The binder in this case covers a largely helical face of a RelE/ParE family toxin from Planctomycetia, a type II toxin-antitoxin protein, along with the edge of a neighbouring strand. The surface mixes aliphatic side chains with scattered charges. The binder is a 126-residue nanobody, numbered sequentially rather than by an antibody scheme.

Target sequence: MKYEVVLSLEAVEDVLRITITSQAKAEVVKAAKQIQEALCDDPAGAGEHLSEGLYFIDREPLRGFYTIDKDEMTVEIVQVKLV

Starting binder: QVQLVESGGGLVQAGGSLRLSCAASGNIFSVSAVGWYRQTPGSQRELVATILGLDSSDAGNTNYVDSVKGRFTISGDNAKNTVYLQMSSLKPEDTAVYYCNLHQLSRTTFTIYDYWGQGTQVTVSS

In silico complex, binder last:
């Protein structure tokens, strides 16, 4: 079954800050949706394990950092950066 | 669902000051980003300044294009859902139509909503 993928409030701020200052806003929007789509099926396999409970995934120009709650079937993106 | 109305433009002499206002109404999310842009005829809109948050008393998340640093200040007033651009030491090259732009993002659908105001003319005479 599919995971529900959500942004934390901090991650929302990160994406908005990147979007408002970008000269390539369409690429930022596309990357954000690609991250969501990649994480809804197999979030542990789609990204890279960084530390205990924390993963990251790259969809250029974005890197999303996320946690997985297997009991609730949710992925929370907790931070987003440019790569 | 969001409307933006700019005001405060006009004619001013070089060296003068103006304060632009961008009043937002409608379904505004708790976190949004606002930018001021400007455009001269025959050119694309140019980013001037950005601020993260309309309802924050802290304007610490601001950015400026180099040509306006030290002269322009972007700020917000969350009680009025309004963002301001204080323009000082105005130069003829600042002459443009100034637009405000608001972005907000759905946490669950990852949809970024994008809204523009109608623009307000700023003219700086030499």
């Amino acid at each position: 079954m599919k995971y529900e993928v959500v942004l934390s409030l901090e991650a929302v701020e990160d994406v908005l800050r990147i979007t408002i200052t970008s000269q390539a806003k369409a690429e930022v929007v596309k990357a954000a949706k690609q991250i969501q789509e990649a994480l809804c099926d197999d979030p542990a396999g789609a990204g890279e394990h960084l530390s205990e409970g924390l993963y990251f995934i790259d969809r250029e120009p974005l890197r999303g950092f996320y946690t997985i709650d297997k009991d609730e079937m949710t992925v929370e993106i907790v931070q987003v950066k440019l790569v | 669902q969001v409307q933006l109305v700019e005001s405060g433009g006009g004619l001013v002499q070089a060296g003068g000051s103006l304060r632009l206002s961008c009043a937002a109404s409608g379904n505004i999310f708790s976190v949004s980003a606002v930018g001021w842009y400007r455009q001269t005829p025959g050119s694309q809109r140019e980013l001037v300044a950005t601020i993260l948050g309309l309802d924050s008393s802290d304007a610490g998340n601001t950015n400026y294009v180099d040509s306006v640093k030290g002269r322009f200040t972007i700020s917000g007033d969350n009680a009025k859902n309004t963002v301001y651009l204080q323009m000082s030491s105005l130069k003829p090259e600042d002459t443009a139509v100034y637009y405000c732009n608001l972005h907000q993002l759905s946490r669950t659908t990852f949809t970024i909503y994008d809204y523009w105001g109608q623009g307000t003319q700023v003219t700086v005479s030499s």

Nothing here is measured in a laboratory: structures and outcomes alike are computed predictions. Each candidate is built on the current lead, the best design so far, and is compared with it.

## Candidate 1: position 32

The edit p.Ser32Arg changes a CDR1 residue that only grazes target Leu16. With it, the target is predicted to find the binder an essentially unchanged partner. Arginine likewise grazes Leu16 and gains no charged partner, which suggests a peripheral position. Binder Tyr37 loses its hydrogen bonds to target Ile20 and Lys25 at no evident cost. The starting design remains the current lead.

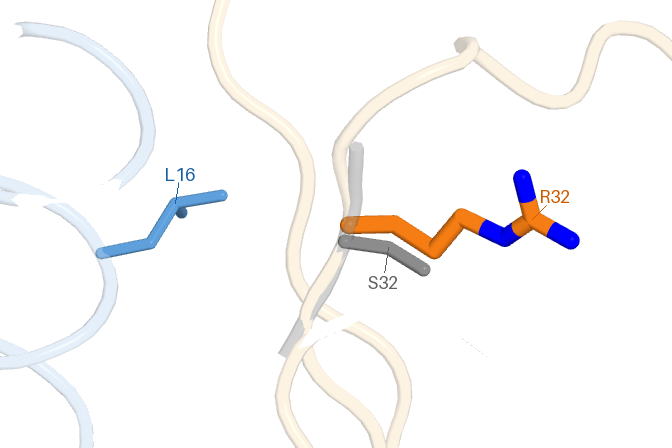
The edit p.Ser32Arg beside target Leu16, with the old side chain in gray, the new one in orange and target residues in blue. Only one of the repeated predictions is pictured each time, with dashes for its possible hydrogen bonds; the discussion ignores those that don't recur across predictions.

## Candidate 2: positions 33, 108 and 109

This candidate combines p.Ala33Val, p.Thr108Asn and p.Thr109Ile. In CDR1, Ala33 rests against target Leu16 and Ile20; in CDR3, Thr108 hydrogen-bonds through its backbone to target Gln36, which Thr109 brushes. The candidate is predicted to underperform the current lead and is set aside.

Val33 and Asn108 keep the old contacts, and Ile109 adds a backbone hydrogen bond to target Lys33. Binder Asp114 gains a salt bridge to target Lys25, while Tyr37 loses its hydrogen bonds. These mixed changes do not explain the decline.

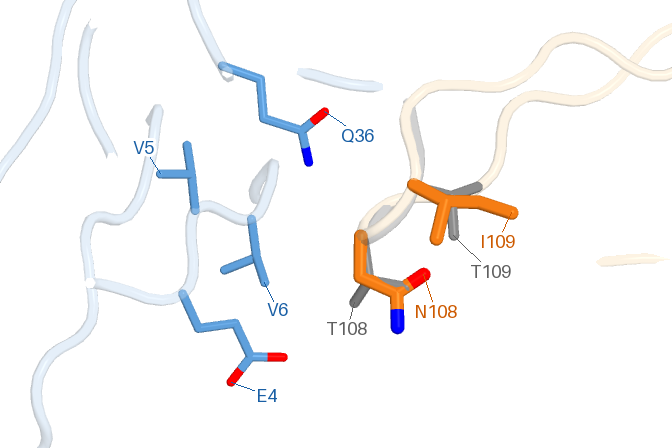
The edits p.Thr108Asn and p.Thr109Ile with target Glu4, Val5, Val6 and Gln36.

## Candidate 3: positions 33 and 106

Here p.Ala33Ile enlarges the residue facing target Leu16 and Ile20, and p.Ser106Gly trims a CDR3 residue in marginal contact with target Leu7. Incorporating both is expected to leave affinity about the same. Ile33 reaches only the partners alanine already has, and Gly106 stays marginal, so the extra bulk seems to find no new surface. Neither edit is kept.

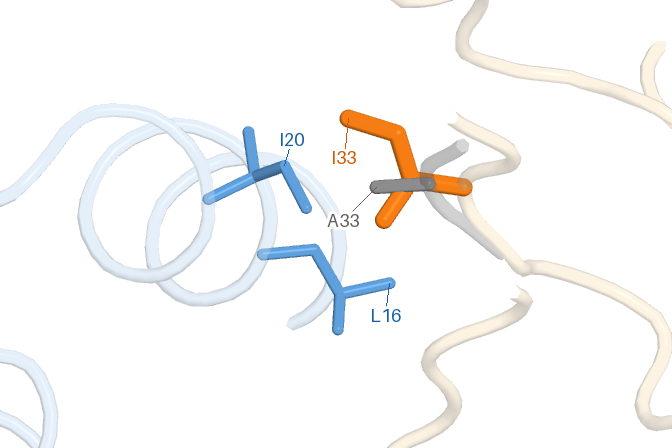
The edit p.Ala33Ile with target Leu16 and Ile20.

## Candidate 4: positions 32, 107 and 111

The edits are p.Ser32Tyr, p.Arg107Trp and p.Thr111Ser. Binder Ser32 and Thr111 lie lightly against target Leu16 and Lys33, respectively. Arg107, in CDR3, packs against target Leu7 and Val12 and makes two hydrogen bonds to the Leu7 backbone, one from its own backbone.

Relative to the current lead, the predicted association weakens greatly, and the edits are dropped. Trp107 retains only the Val12 contact, while Tyr32 and Ser111 remain peripheral. Losing the grip on the target's strand is the likeliest cause, although no edit is isolated.

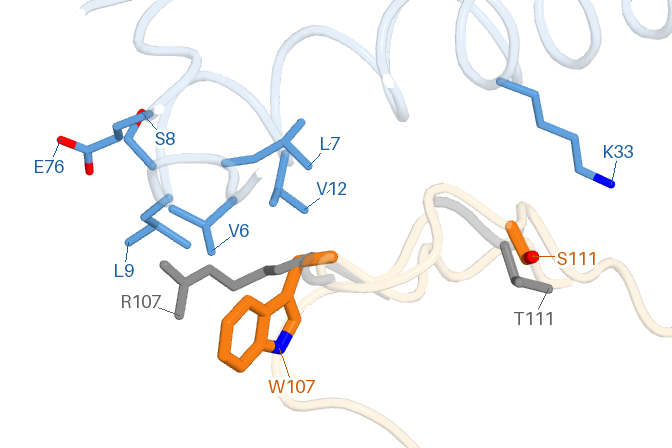
The edits p.Arg107Trp and p.Thr111Ser with target residues including Leu7, Val12 and Lys33.

## Candidate 5: positions 52 and 107

In CDR2, p.Leu52Lys replaces a residue lying against target Glu13 and Leu16, while p.Arg107Tyr replaces the arginine bonded to target Leu7. The target is predicted to find this binder a far looser partner, so the current lead stands.

Lys52 forms a salt bridge with Glu13 but gives up Leu16. Tyr107 keeps the backbone-to-backbone bond, yet loses the second bond and the packing. Both candidates with an aromatic residue at 107 fare very poorly, which suggests that arginine's flexible stem and hydrogen-bonding tip suit this strand edge.

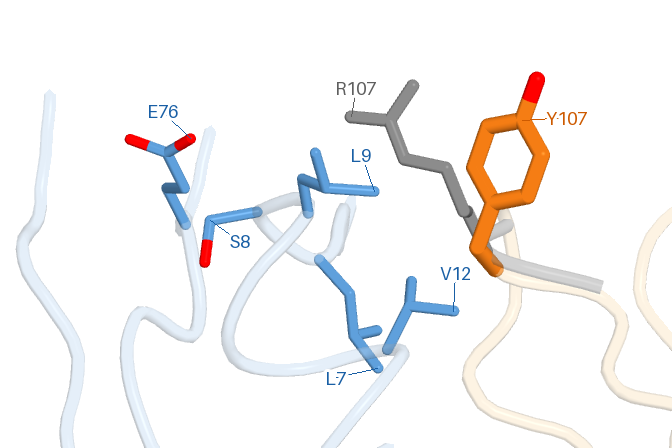
The edit p.Arg107Tyr with target residues including Leu7, Leu9 and Val12.

## Candidate 6: position 108

The edit p.Thr108Val swaps a hydroxyl for a methyl group on the residue whose backbone bonds to target Gln36. In the prediction, the binder performs like the current lead. Val108 preserves the bond, as is reasonable for a main-chain interaction, so the hydroxyl appears dispensable. The edit is not adopted.

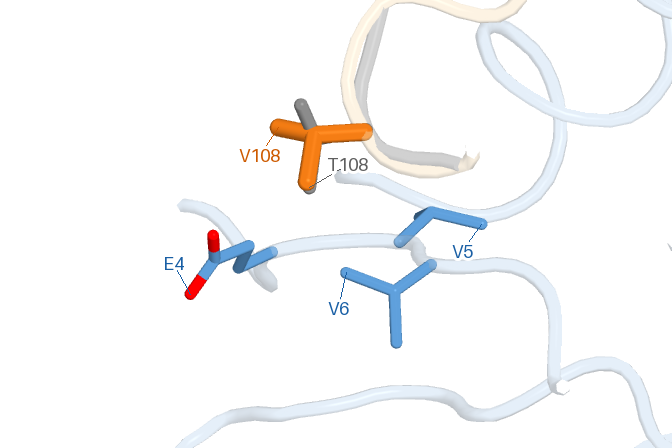
The edit p.Thr108Val with target Glu4, Val5 and Val6.

## Candidate 7: positions 35, 109 and 110

This candidate carries p.Gly35Val, p.Thr109Arg and p.Phe110Asn. Gly35 in CDR1 skims target Ile20, and Thr109 skims target Gln36. Phe110 in CDR3 sits between strand and helix, against target Val5, Val6, Leu7, Ala32, Gln36 and Ile77. Incorporating the edits is predicted to reduce affinity sharply, and none is retained.

Val35 now packs against Ile20, and the Arg109 backbone bonds to target Lys33. Asn110 bonds to the Ala32 backbone but loses Val5, Val6 and Ile77. A small polar amide probably fills this mostly nonpolar pocket poorly, though the other edits may contribute.

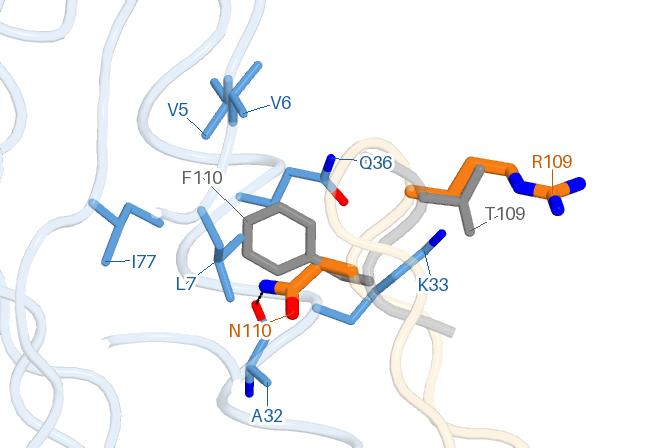
The edits p.Phe110Asn and p.Thr109Arg with target residues including Leu7, Ala32, Lys33, Gln36 and Ile77.

## Candidate 8: positions 31, 52 and 103

The edits p.Val31Tyr, p.Leu52Ile and p.His103Phe involve all three CDRs. Val31 touches target Val12, Leu52 touches target Glu13 and Leu16, and His103 touches target Thr19, Ile20 and Lys25. Together the edits weaken the modelled association and are discarded.

Tyr31 adds target Leu9, Ile52 trades Leu16 for target Arg17, and Phe103 holds Leu16 and Thr19 while leaving Ile20 and Lys25. Large rings may fit awkwardly against this helix, but the contacts single out no cause.

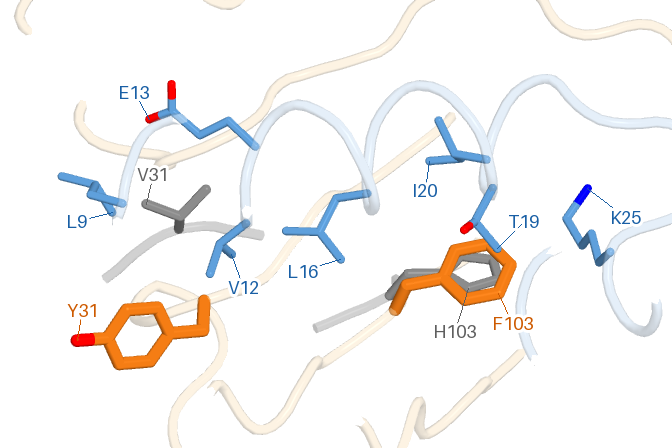
The edits p.His103Phe and p.Val31Tyr with target residues including Leu9, Val12, Leu16, Thr19 and Ile20.

## Candidate 9: positions 110 and 112

Here p.Phe110His changes the ring in the pocket by target Leu7, and p.Ile112Tyr changes a CDR3 residue resting on target Val29. The target is expected to find the binder about as tight a partner as before, and the current lead is unchanged.

His110 keeps target Val5, Leu7 and Gln36 and bonds to the Val5 backbone, while Tyr112 extends to target Thr19. A polar ring may substitute tolerably for phenylalanine, or the tyrosine may offset a loss.

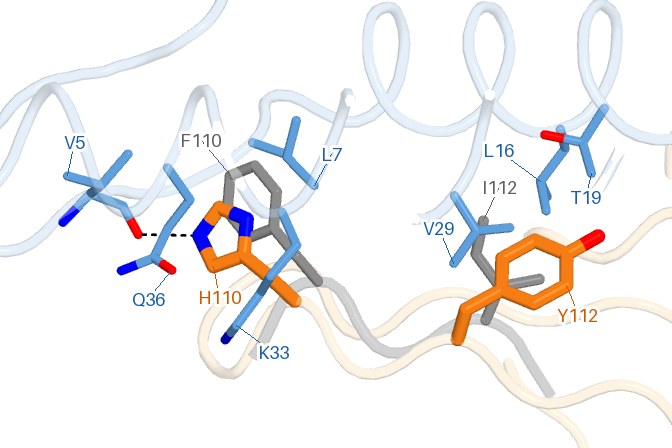
The edits p.Phe110His and p.Ile112Tyr with target residues including Val5, Leu7, Thr19, Val29 and Gln36.

## Candidate 10: positions 31 and 111

The edit p.Val31Leu lengthens the residue touching target Val12, and p.Thr111Met replaces one that brushes target Lys33. The binder is predicted to fall behind the current lead, and both edits are dropped. Leu31 spreads onto target Glu13 and Leu16, whereas Met111 has no steady partner. The contacts offer no clear explanation; touching more residues need not mean a better fit.

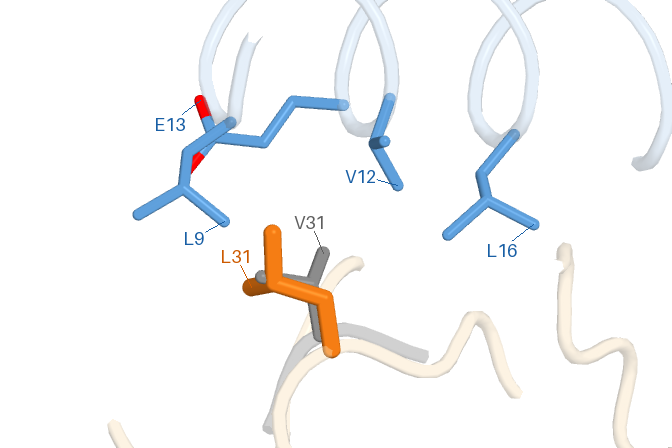
The edit p.Val31Leu with target Leu9, Val12, Glu13 and Leu16.

## Candidate 11: position 110

The edit p.Phe110Gly removes the side chain lodged among target Val5, Val6, Leu7, Ala32, Gln36 and Ile77. Incorporating it is expected to reduce affinity, so phenylalanine stays. Gly110 makes only glancing contact with target Ala32, Lys33 and Gln36. This lone edit shows that the position matters in the model, probably because the ring buries nonpolar surface, though glycine may also loosen the loop.

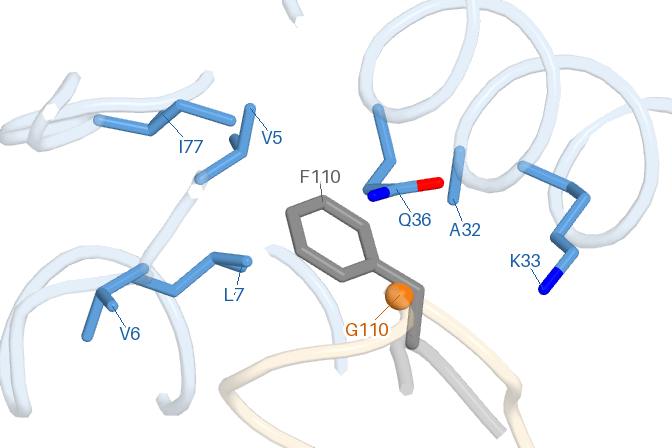
The edit p.Phe110Gly with target residues including Val5, Leu7, Ala32, Gln36 and Ile77.

## Candidate 12: position 33

The edit p.Ala33Met places a long, unbranched side chain where alanine meets target Leu16 and Ile20. Relative to the current lead, it strengthens the predicted association, and this candidate becomes the current lead.

Met33 keeps both partners and also reaches target Arg17, to which binder Asn61 now hydrogen-bonds. The Tyr37 hydrogen bonds disappear. Methionine's flexible reach probably lets it settle along the helix in a way that the shorter, branched valine and isoleucine do not, although those appear only alongside other edits.

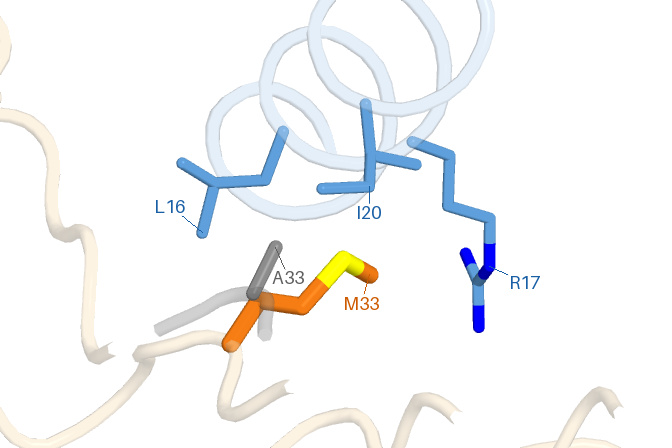
The edit p.Ala33Met with target Leu16, Arg17 and Ile20.

## Candidate 13: positions 32, 52 and 103

This candidate combines p.Ser32Tyr, p.Leu52Phe and p.His103Tyr. In the current lead, Ser32 grazes target Leu16, Leu52 touches target Glu13, and His103 lies against Leu16 and target Ile20. The target is predicted to find it a looser partner, and the edits are not kept.

Tyr32 stays peripheral, Phe52 adds target Arg17, and Tyr103 leaves Leu16 while gaining target Thr19 and Lys25. As in candidate 8, a larger ring at 103 accompanies a decline, hinting at limited room, but both candidates also alter position 52.

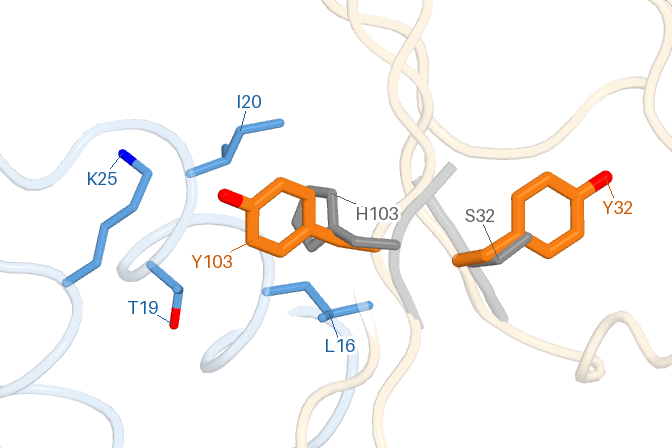
The edits p.His103Tyr and p.Ser32Tyr with target Leu16, Thr19, Ile20 and Lys25.

## Candidate 14: positions 31 and 103

The edits are p.Val31Ile and p.His103Val. Val31 now contacts target Leu9, Val12 and Glu13, and His103 contacts target Leu16 and Ile20. The binder is predicted to outperform the current lead and takes its place.

Ile31 touches the target only lightly, whereas Val103 packs against Leu16, Thr19 and Ile20. In the binder's framework, Tyr37 regains its hydrogen bonds and the Arg45 backbone bonds to target Gln23. A compact aliphatic residue at 103 plausibly lets the helix seat better, though the two edits cannot be separated.

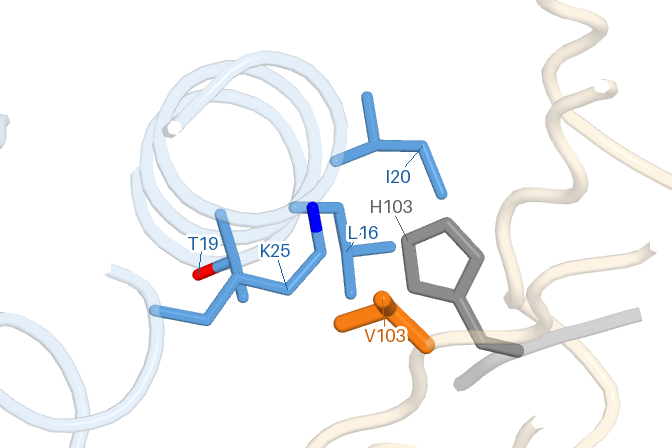
The edit p.His103Val with target Leu16, Thr19, Ile20 and Lys25.

## Candidate 15: positions 32, 54 and 105

Here p.Ser32Arg joins p.Leu54Arg and p.Leu105Val. Ser32 grazes target Leu16, Leu54 in CDR2 has no stable contact, and Leu105 in CDR3 rests against target Val12 and Val15. Incorporating all three is expected to boost affinity, and they pass into the current lead.

Arg54 forms a salt bridge with target Glu13, Val105 adds Leu16, and Arg32 remains marginal. Since p.Ser32Arg alone changes little in the starting design, the new charge pair and the repacking at 105 are the likelier contributors. Unlike the lysine of candidate 5, Arg54 reaches Glu13 without replacing a packing residue.

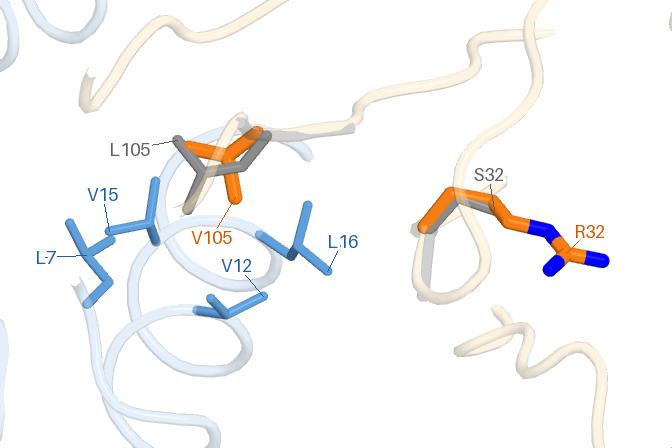
The edits p.Leu105Val and p.Ser32Arg with target Leu7, Val12, Val15 and Leu16.

## Candidate 16: position 52

The edit p.Leu52Met changes the CDR2 residue lying against target Glu13. Relative to the current lead, it leaves the predicted association much as it is. Met52 additionally reaches target Leu16 and Arg17, perhaps adding little because binder Met33 already covers both. Leucine is retained.

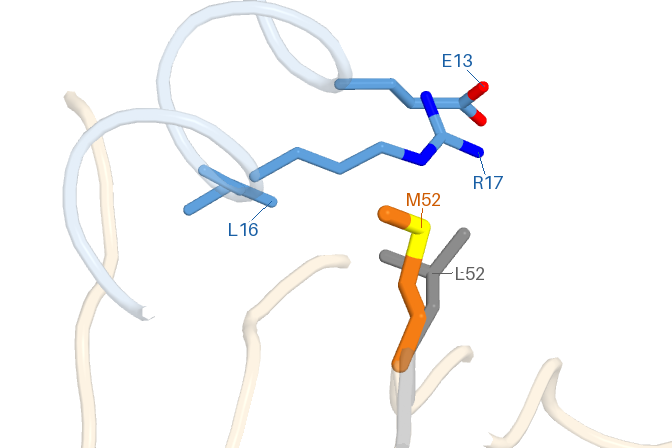
The edit p.Leu52Met with target Glu13, Leu16 and Arg17.

## The resulting design

The best design overall is candidate 15, carrying p.Val31Ile, p.Ser32Arg, p.Ala33Met, p.Leu54Arg, p.His103Val and p.Leu105Val. It is predicted to bind far better than the starting design, with a confidently modelled interface.

Final binder: QVQLVESGGGLVQAGGSLRLSCAASGNIFSIRMVGWYRQTPGSQRELVATILGRDSSDAGNTNYVDSVKGRFTISGDNAKNTVYLQMSSLKPEDTAVYYCNLVQVSRTTFTIYDYWGQGTQVTVSS

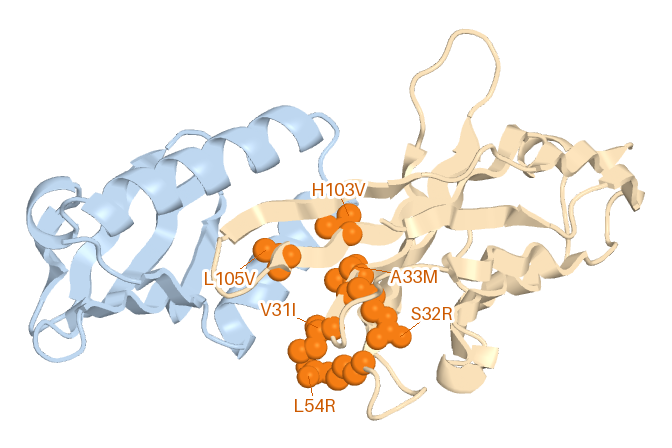
The whole final complex, with the target in pale blue, the binder in pale orange and side chains that differ from the start as orange spheres.

## What the target asks of a binder

Along the target helix from Val12 to Ile20, the predictions favor nonpolar side chains of suitable shape: a long, flexible methionine at binder position 33 and, on evidence from combined edits, compact valines at 103 and 105. They also favor the design in which binder Arg54 pairs with target Glu13 while Leu52 stays in place. Framework Tyr37 bonds to target Ile20 and Lys25, though designs can lose those bonds without a predicted penalty.

At the target's strand, the predictions favor keeping binder Arg107, bonded to the Leu7 backbone, and a ring at binder position 110 in the pocket lined by Leu7, Ala32 and Ile77. Binder positions 32 and 108 tolerate the single edits tried.

The predictions argue against emptying that pocket and, less directly, against asparagine at 110, aromatic residues at 107 and larger rings at 103. A new contact or salt bridge is no assurance of a predicted gain, especially when existing packing is given up to make it.